User: An arginine projects from a helix of my target, the Rap1a/Tai family immunity protein of Methylobacterium oxalidis. How does my nanobody meet the site around it?

Target: MRRPLVWAVPLLLVSSVHVEAMSGNELHELCKAPSTSQRYALGLRYTLGEMSAADASGSARRSYCRAYGMKVEQAHRTVCRWLKLNPRHRHEAAGPLVGSALREIWPCAKQL

Starting nanobody: EVQLVESGGGLVQAGGSLRLSCVASGITLGTGATAWYRQPPGNERDWVATILDDITNYADSVKGRFTVSRDNAKNTLYLQMNSLEPEDTATYYCWDASNKIWGQGTLVTVSS

Co-folded model of the target and the binder:
Amino acid sequence: MRRPLVWAVPLLLVSSVHVEAMSGNELHELCKAPSTSQRYALGLRYTLGEMSAADASGSARRSYCRAYGMKVEQAHRTVCRWLKLNPRHRHEAAGPLVGSALREIWPCAKQL
Amino acid sequence: EVQLVESGGGLVQAGGSLRLSCVASGITLGTGATAWYRQPPGNERDWVATILDDITNYADSVKGRFTVSRDNAKNTLYLQMNSLEPEDTATYYCWDASNKIWGQGTLVTVSS
């Protein structure tokens, strides 16, 4: 079984670029996988990564305001539902879309 | 023509209840997050509550007292306000995230 020449060459790139290269369409596909599956877990980890990056960056004007006690699973379910309801945006990069989805439910006190 | 029209505001005694309505025309509310904001006299517009499908979220100051809901068949967003306090006095606006439009507002005055 001769592989995945397509995959062999960019293995390095897949591991290093995965979070930022993902589209909303790709994240939406992960959202549709069964919640016990590895694909769903990958999507959940993507949401966690974006939340962690937003928290570290302090980019509040484009960020949601994280409610005390917000769990990553609740955030990911929100992202997944938002992507379902917003097909027009799915072609965009997934990272900013995570922020947009979370901001609609957890807006900052100062509304932009 | 696209409009959001709030109604149900008025004068109410502290401890009382009001139900606000926001009727949409020219758009369908069920395609995205919809929210209530309020602007106290002399202050900035503050977020109150958001609904996206079955996901709801509330500002800490109104949790347990206010309930947001949406009737997609009537294309109407509601805010049930119980145990009203004088600090709830504000003009209440509805917001539709998908179309980025505001209603004209309805004034709620809570007297001591």

Expert: Numbering each chain sequentially, without an antibody scheme, that arginine is R81. It forms salt bridges with D53 and D54 in the binder's CDR2 loop. Nearby, binder L52 rests on a hydrophobic patch of target W82, L85 and I105, while binder A33 and A97 lie against target E104. Every structure and outcome here comes from prediction, with no experimental measurement behind it.

User: What do N57I and S98Y do to the binder?

Expert: The pair is predicted to be deleterious. Binder N57 in CDR2 hydrogen-bonds to the backbone of target I105, which an isoleucine side chain cannot do, while S98 in CDR3 has no stable contact. The variant cannot be placed reliably, so the cause is uncertain.

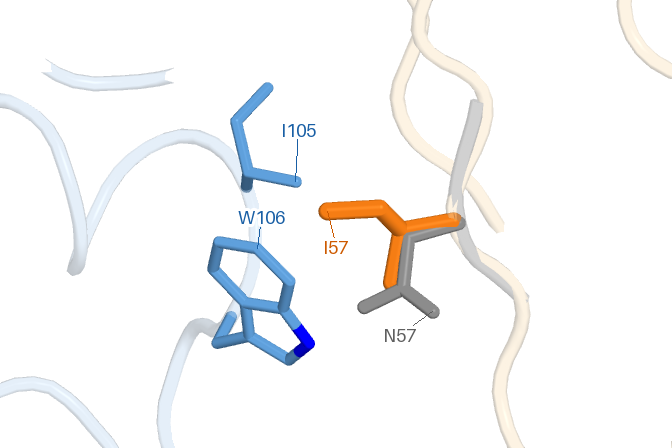
N57I overlaid on the earlier pose near target I105 and W106, with the old side chain gray, the new one orange and target residues blue. The close-ups each come from a single predicted structure, whose polar contacts are dashed; a bond that most other predictions lack is treated as absent in the text.

User: And D53S, D54F and S98T?

Expert: This step ranks worse than the start. Neither serine nor phenylalanine can replace the aspartates' salt bridges to target R81. That is a plausible cost, though no dependable pose confirms it.

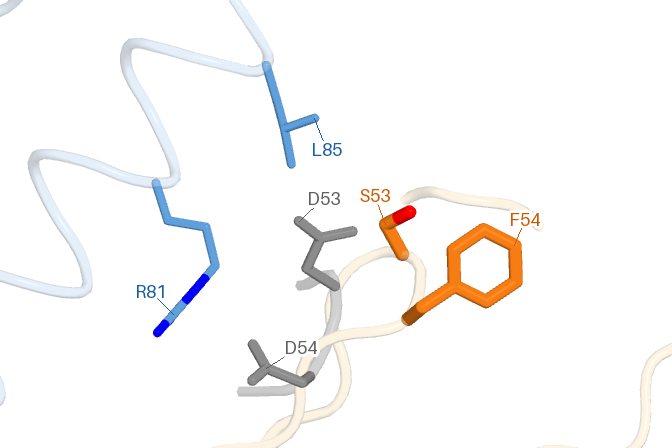
D53S and D54F beside target R81 and L85.

User: What about L52Y with I55R?

Expert: The modelled interface deteriorates, and the binder's placement becomes uncertain. Tyrosine may crowd the patch under binder L52, and arginine brings positive charge where I55 lies against target T78 and the positive R81.

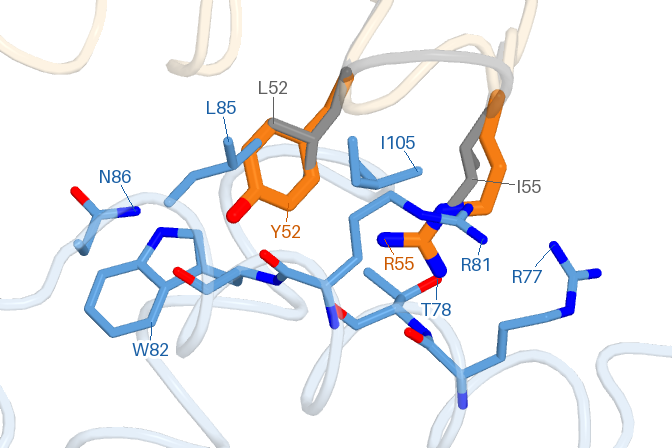
L52Y and I55R overlaid on the earlier pose, near target T78, R81, W82 and L85.

User: What does T31P do alone?

Expert: It is predicted to be beneficial and becomes the running best. In CDR1, threonine only grazes target L85 and N86, whereas proline's nonpolar ring settles against L85. Binder A33 gains a backbone hydrogen bond to target E104, although framework Y37 loses its bond to target Q111. Proline may help by steadying the loop.

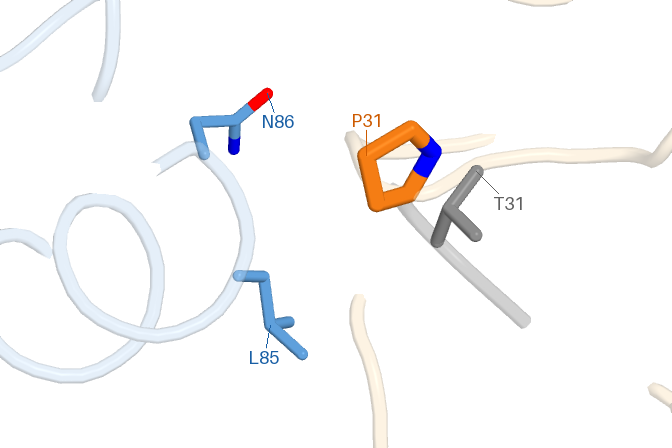
T31P beside target L85 and N86.

User: From there, how do P31N, L52F and I55L fare?

Expert: They rank worse. Binder N31 only brushes target L85, F52 adds target T78 to its contacts, and L55 moves from target T78 and R81 to I105 and W106. The binder's A33 hydrogen bond and D54 salt bridge both disappear, which may outweigh the new packing.

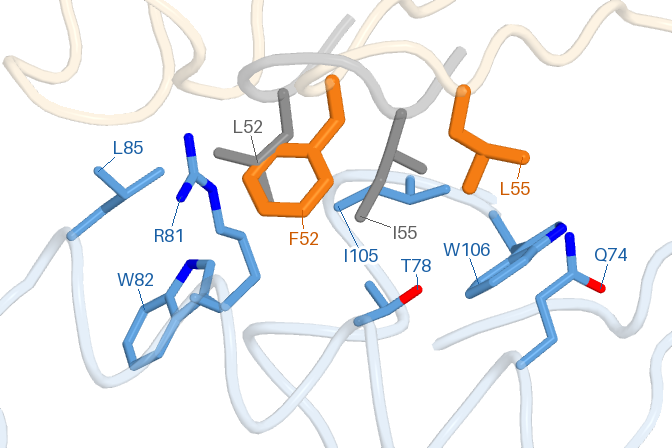
L52F and I55L among target T78, R81, I105 and W106.

User: And P31M by itself?

Expert: It is predicted to be strongly damaging. The proline that sits against target L85 is gone, and no reliable pose emerges. A long, flexible side chain may fit this part of CDR1 poorly.

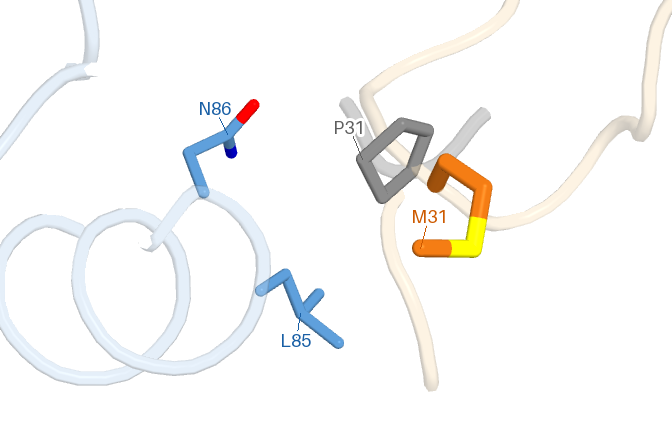
P31M overlaid on the earlier pose, near target L85 and N86.

User: What happens with I55L and A97G?

Expert: The variant is expected to be a much weaker binder. The mutations reshape the side chain against target T78 and R81 and remove the CDR3 methyl group touching target E104. With the new arrangement unresolved, contacts do not explain so large a drop.

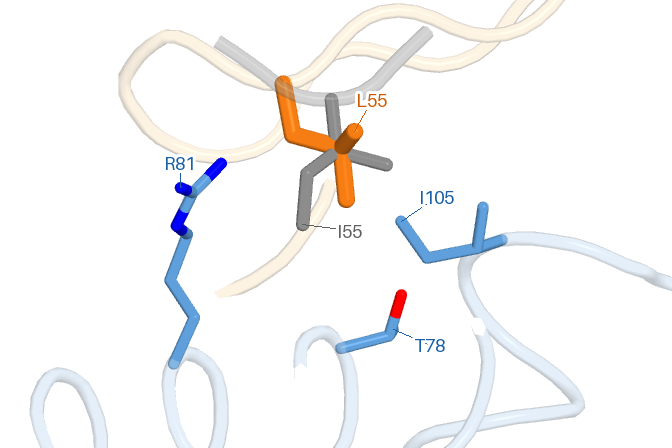
I55L with target T78, R81 and I105.

User: How about A33Y, L52I and S98Y?

Expert: The modelled interface deteriorates sharply, leaving no trustworthy pose. Binder A33 in CDR1 sits close against target E104, where tyrosine may not fit, and isoleucine branches differently from L52 over the hydrophobic patch. Binder S98 only skims target N86. The three effects cannot be separated.

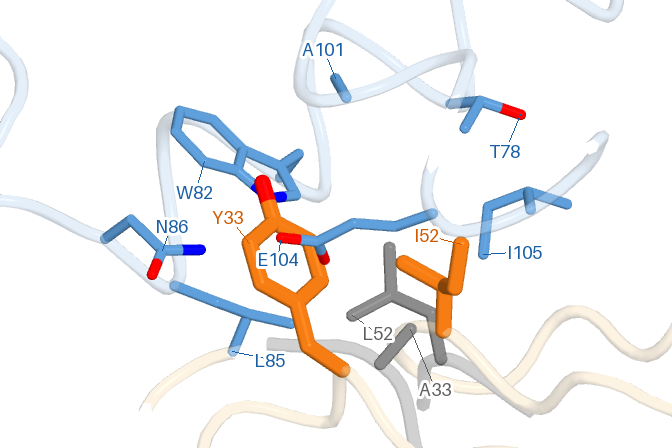
L52I and A33Y overlaid on the earlier pose, near target W82, L85, E104 and I105.

User: And A33S, D54L and I55R?

Expert: This step ranks far worse. Serine adds polarity beside target E104, leucine removes a charged partner of target R81, and arginine adds a like charge nearby. Repulsion is a reasonable guess, but the model cannot position this variant with confidence.

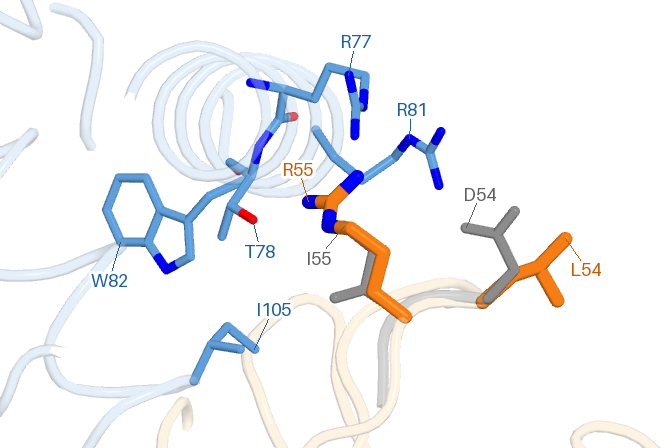
I55R and D54L overlaid on the earlier pose, near target R77, T78 and R81.

User: What do P31N, N57L and A97G give?

Expert: Together they are predicted to be advantageous, and all three enter the running best. The pose shifts: binder position 57 gives up its hydrogen bond to target I105, and the leucine lies along target Q74 and R77, whose side chains offer nonpolar stretches. Binder N31 and G97 make only glancing contact with target L85 and E104, respectively.

In the framework, Y37 gains a hydrogen bond to the target's I105 backbone, and W47 moves from target P107 to Q74 and W106. Binder A33 loses its hydrogen bond, and L52 leaves target W82. P31N and A97G each appear in an earlier losing step, so context seems to matter, and no single mutation can take the credit.

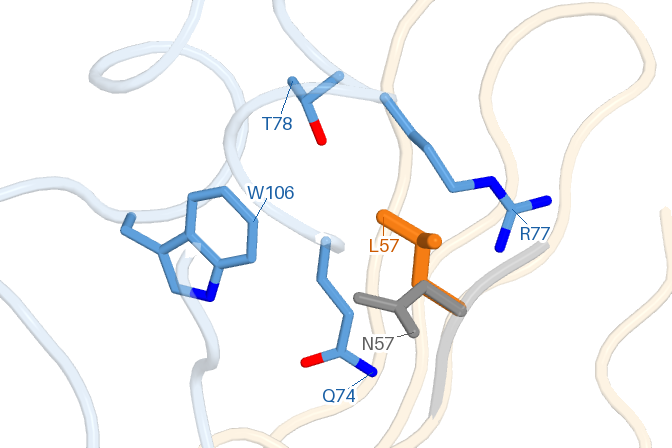
N57L near target Q74, R77, T78 and W106, with the old binder overlaid on the new pose.

User: On that design, what about D54E and G97R?

Expert: They are predicted to be highly deleterious, and no clear pose results. Glutamate keeps the charge of binder D54 but may be too long for the same bridge to target R81. Arginine could in principle pair with target E104, yet may lack room where glycine sits.

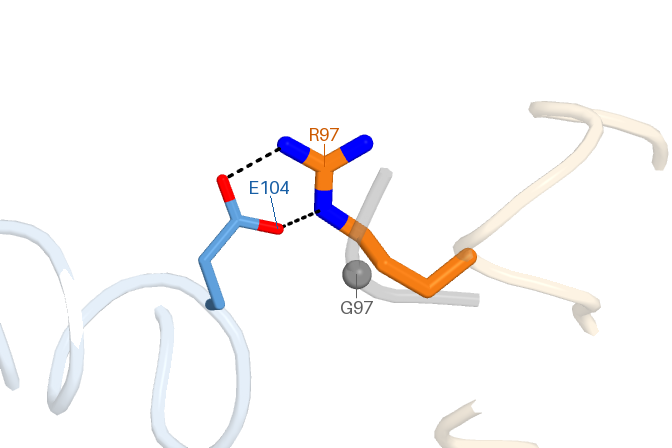
G97R beside target E104.

User: And L52I, I55L and G97Y?

Expert: The combination ranks far worse. Binder L52 touches target T78 and R81, and I55 touches target R77 and R81. Both change shape as a large ring replaces glycine near target E104. Crowding is possible, but the new contacts cannot be read reliably.

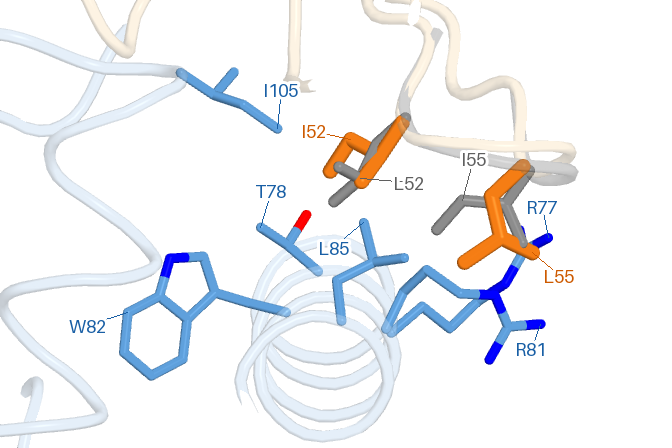
L52I and I55L overlaid on the earlier pose, near target R77, T78 and R81.

User: What comes of D54S, I55D and T56I?

Expert: A much weaker binder is expected. Binder S54 loses the salt bridge to target R81, while D55 exchanges nonpolar packing for bridges to target R77 and R81. Binder position 56 loses its faint contact with R77, and L57 leaves that arginine too. The new bridges, and added packing on target L85 and P107, apparently fail to compensate.

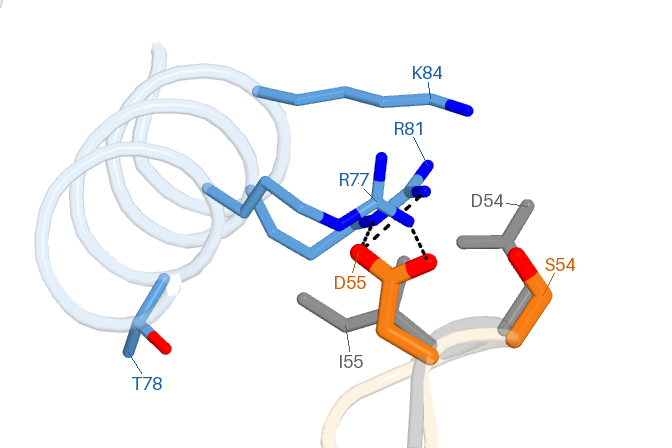
I55D and D54S with target R77, T78, R81 and K84.

User: How do L52M and D53N do?

Expert: The modelled interface deteriorates greatly. Binder D53 bridges to target R81 and K84, whereas neutral asparagine keeps only the contact with target L85. Methionine stays on target R81 and trades T78 for W82 and L85. The lost charge is the likelier cause, though it is not tested alone.

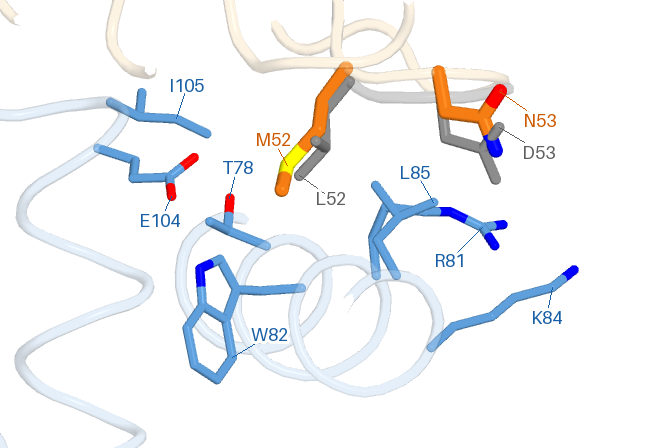
L52M and D53N among target R81, W82, K84 and L85.

User: What about T50K, L52V and D53V?

Expert: These are predicted to be severely damaging. Lysine puts a long, charged chain where binder T50 meets hydrophobic target I105, V52 has less reach than leucine, and V53 cannot form salt bridges. Any of these could contribute, as the variant has no well-defined placement.

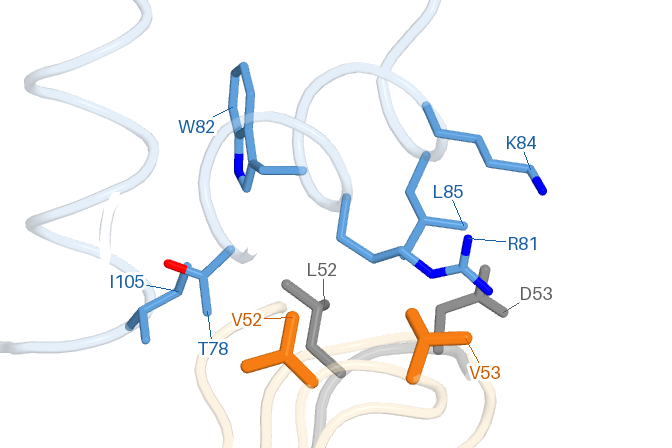
L52V and D53V with target T78, R81, K84 and L85.

User: And T50S with I55L?

Expert: The modelled interface improves, and both mutations join the running best. In CDR2, the smaller S50 still touches target I105, and L55 keeps isoleucine's contacts with target R77 and R81. Binder L52 moves from target T78 onto W82 and L85, while D53 loses its bridge to target K84 and L57 its contact with target R77. Better seating of L52 may explain the gain. I55L also occurs in losing steps, so it cannot be called helpful on its own.

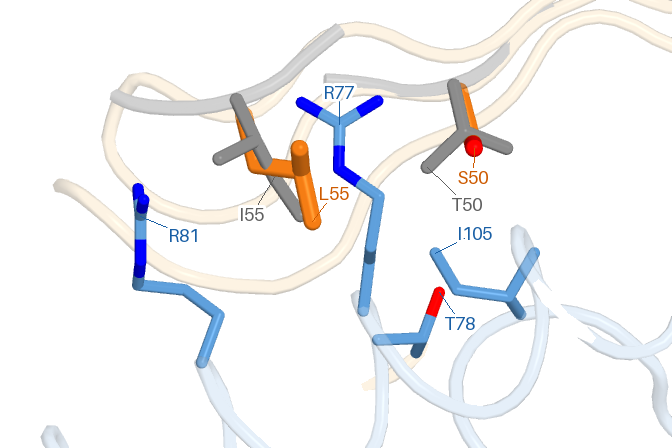
I55L and T50S with target R77, T78, R81 and I105.

User: Which design is best overall?

Expert: The one carrying T31N, T50S, I55L, N57L and A97G ranks far better than the start and has a confidently predicted interface.

Its sequence: EVQLVESGGGLVQAGGSLRLSCVASGITLGNGATAWYRQPPGNERDWVASILDDLTLYADSVKGRFTVSRDNAKNTLYLQMNSLEPEDTATYYCWDGSNKIWGQGTLVTVSS

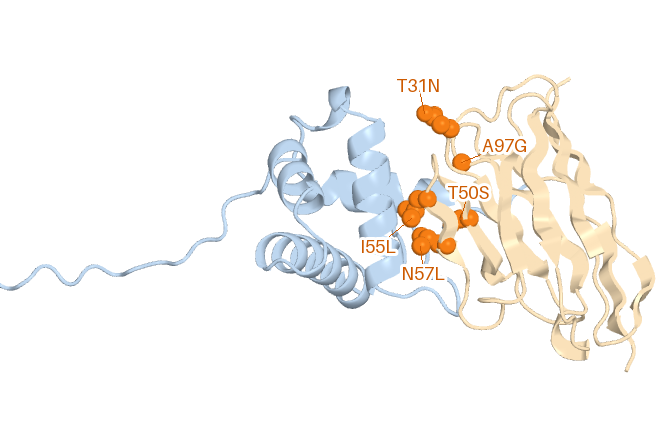
The whole final complex, with the target pale blue, the binder pale orange and side chains that differ from the start as orange spheres.

User: What does this target want from a binder?

Expert: The predictions favor a CDR2 that surrounds target R81 with both charge and nonpolar packing. Binder aspartates 53 and 54 supply the salt bridges. Leucines supply the packing: 52 on target R81, W82 and L85, 55 on R77 and R81, and 57 on Q74.

Around target E104 and I105, they favor small side chains at binder positions 33, 50 and 97, with binder Y37 and W95 hydrogen-bonding to the target backbone. The binder's aromatic W47 covers target A67, Q74 and W106, its Y58 makes a backbone hydrogen bond to Q74, and its acidic D60 pairs with target K71.

They disfavor replacing either aspartate at 53 or 54, changing leucine 52, placing a charge at 50 or 55, adding bulk at 33 or 97, and using methionine at 31. Only the methionine is tested alone, so the other cautions are inferences from combined mutations.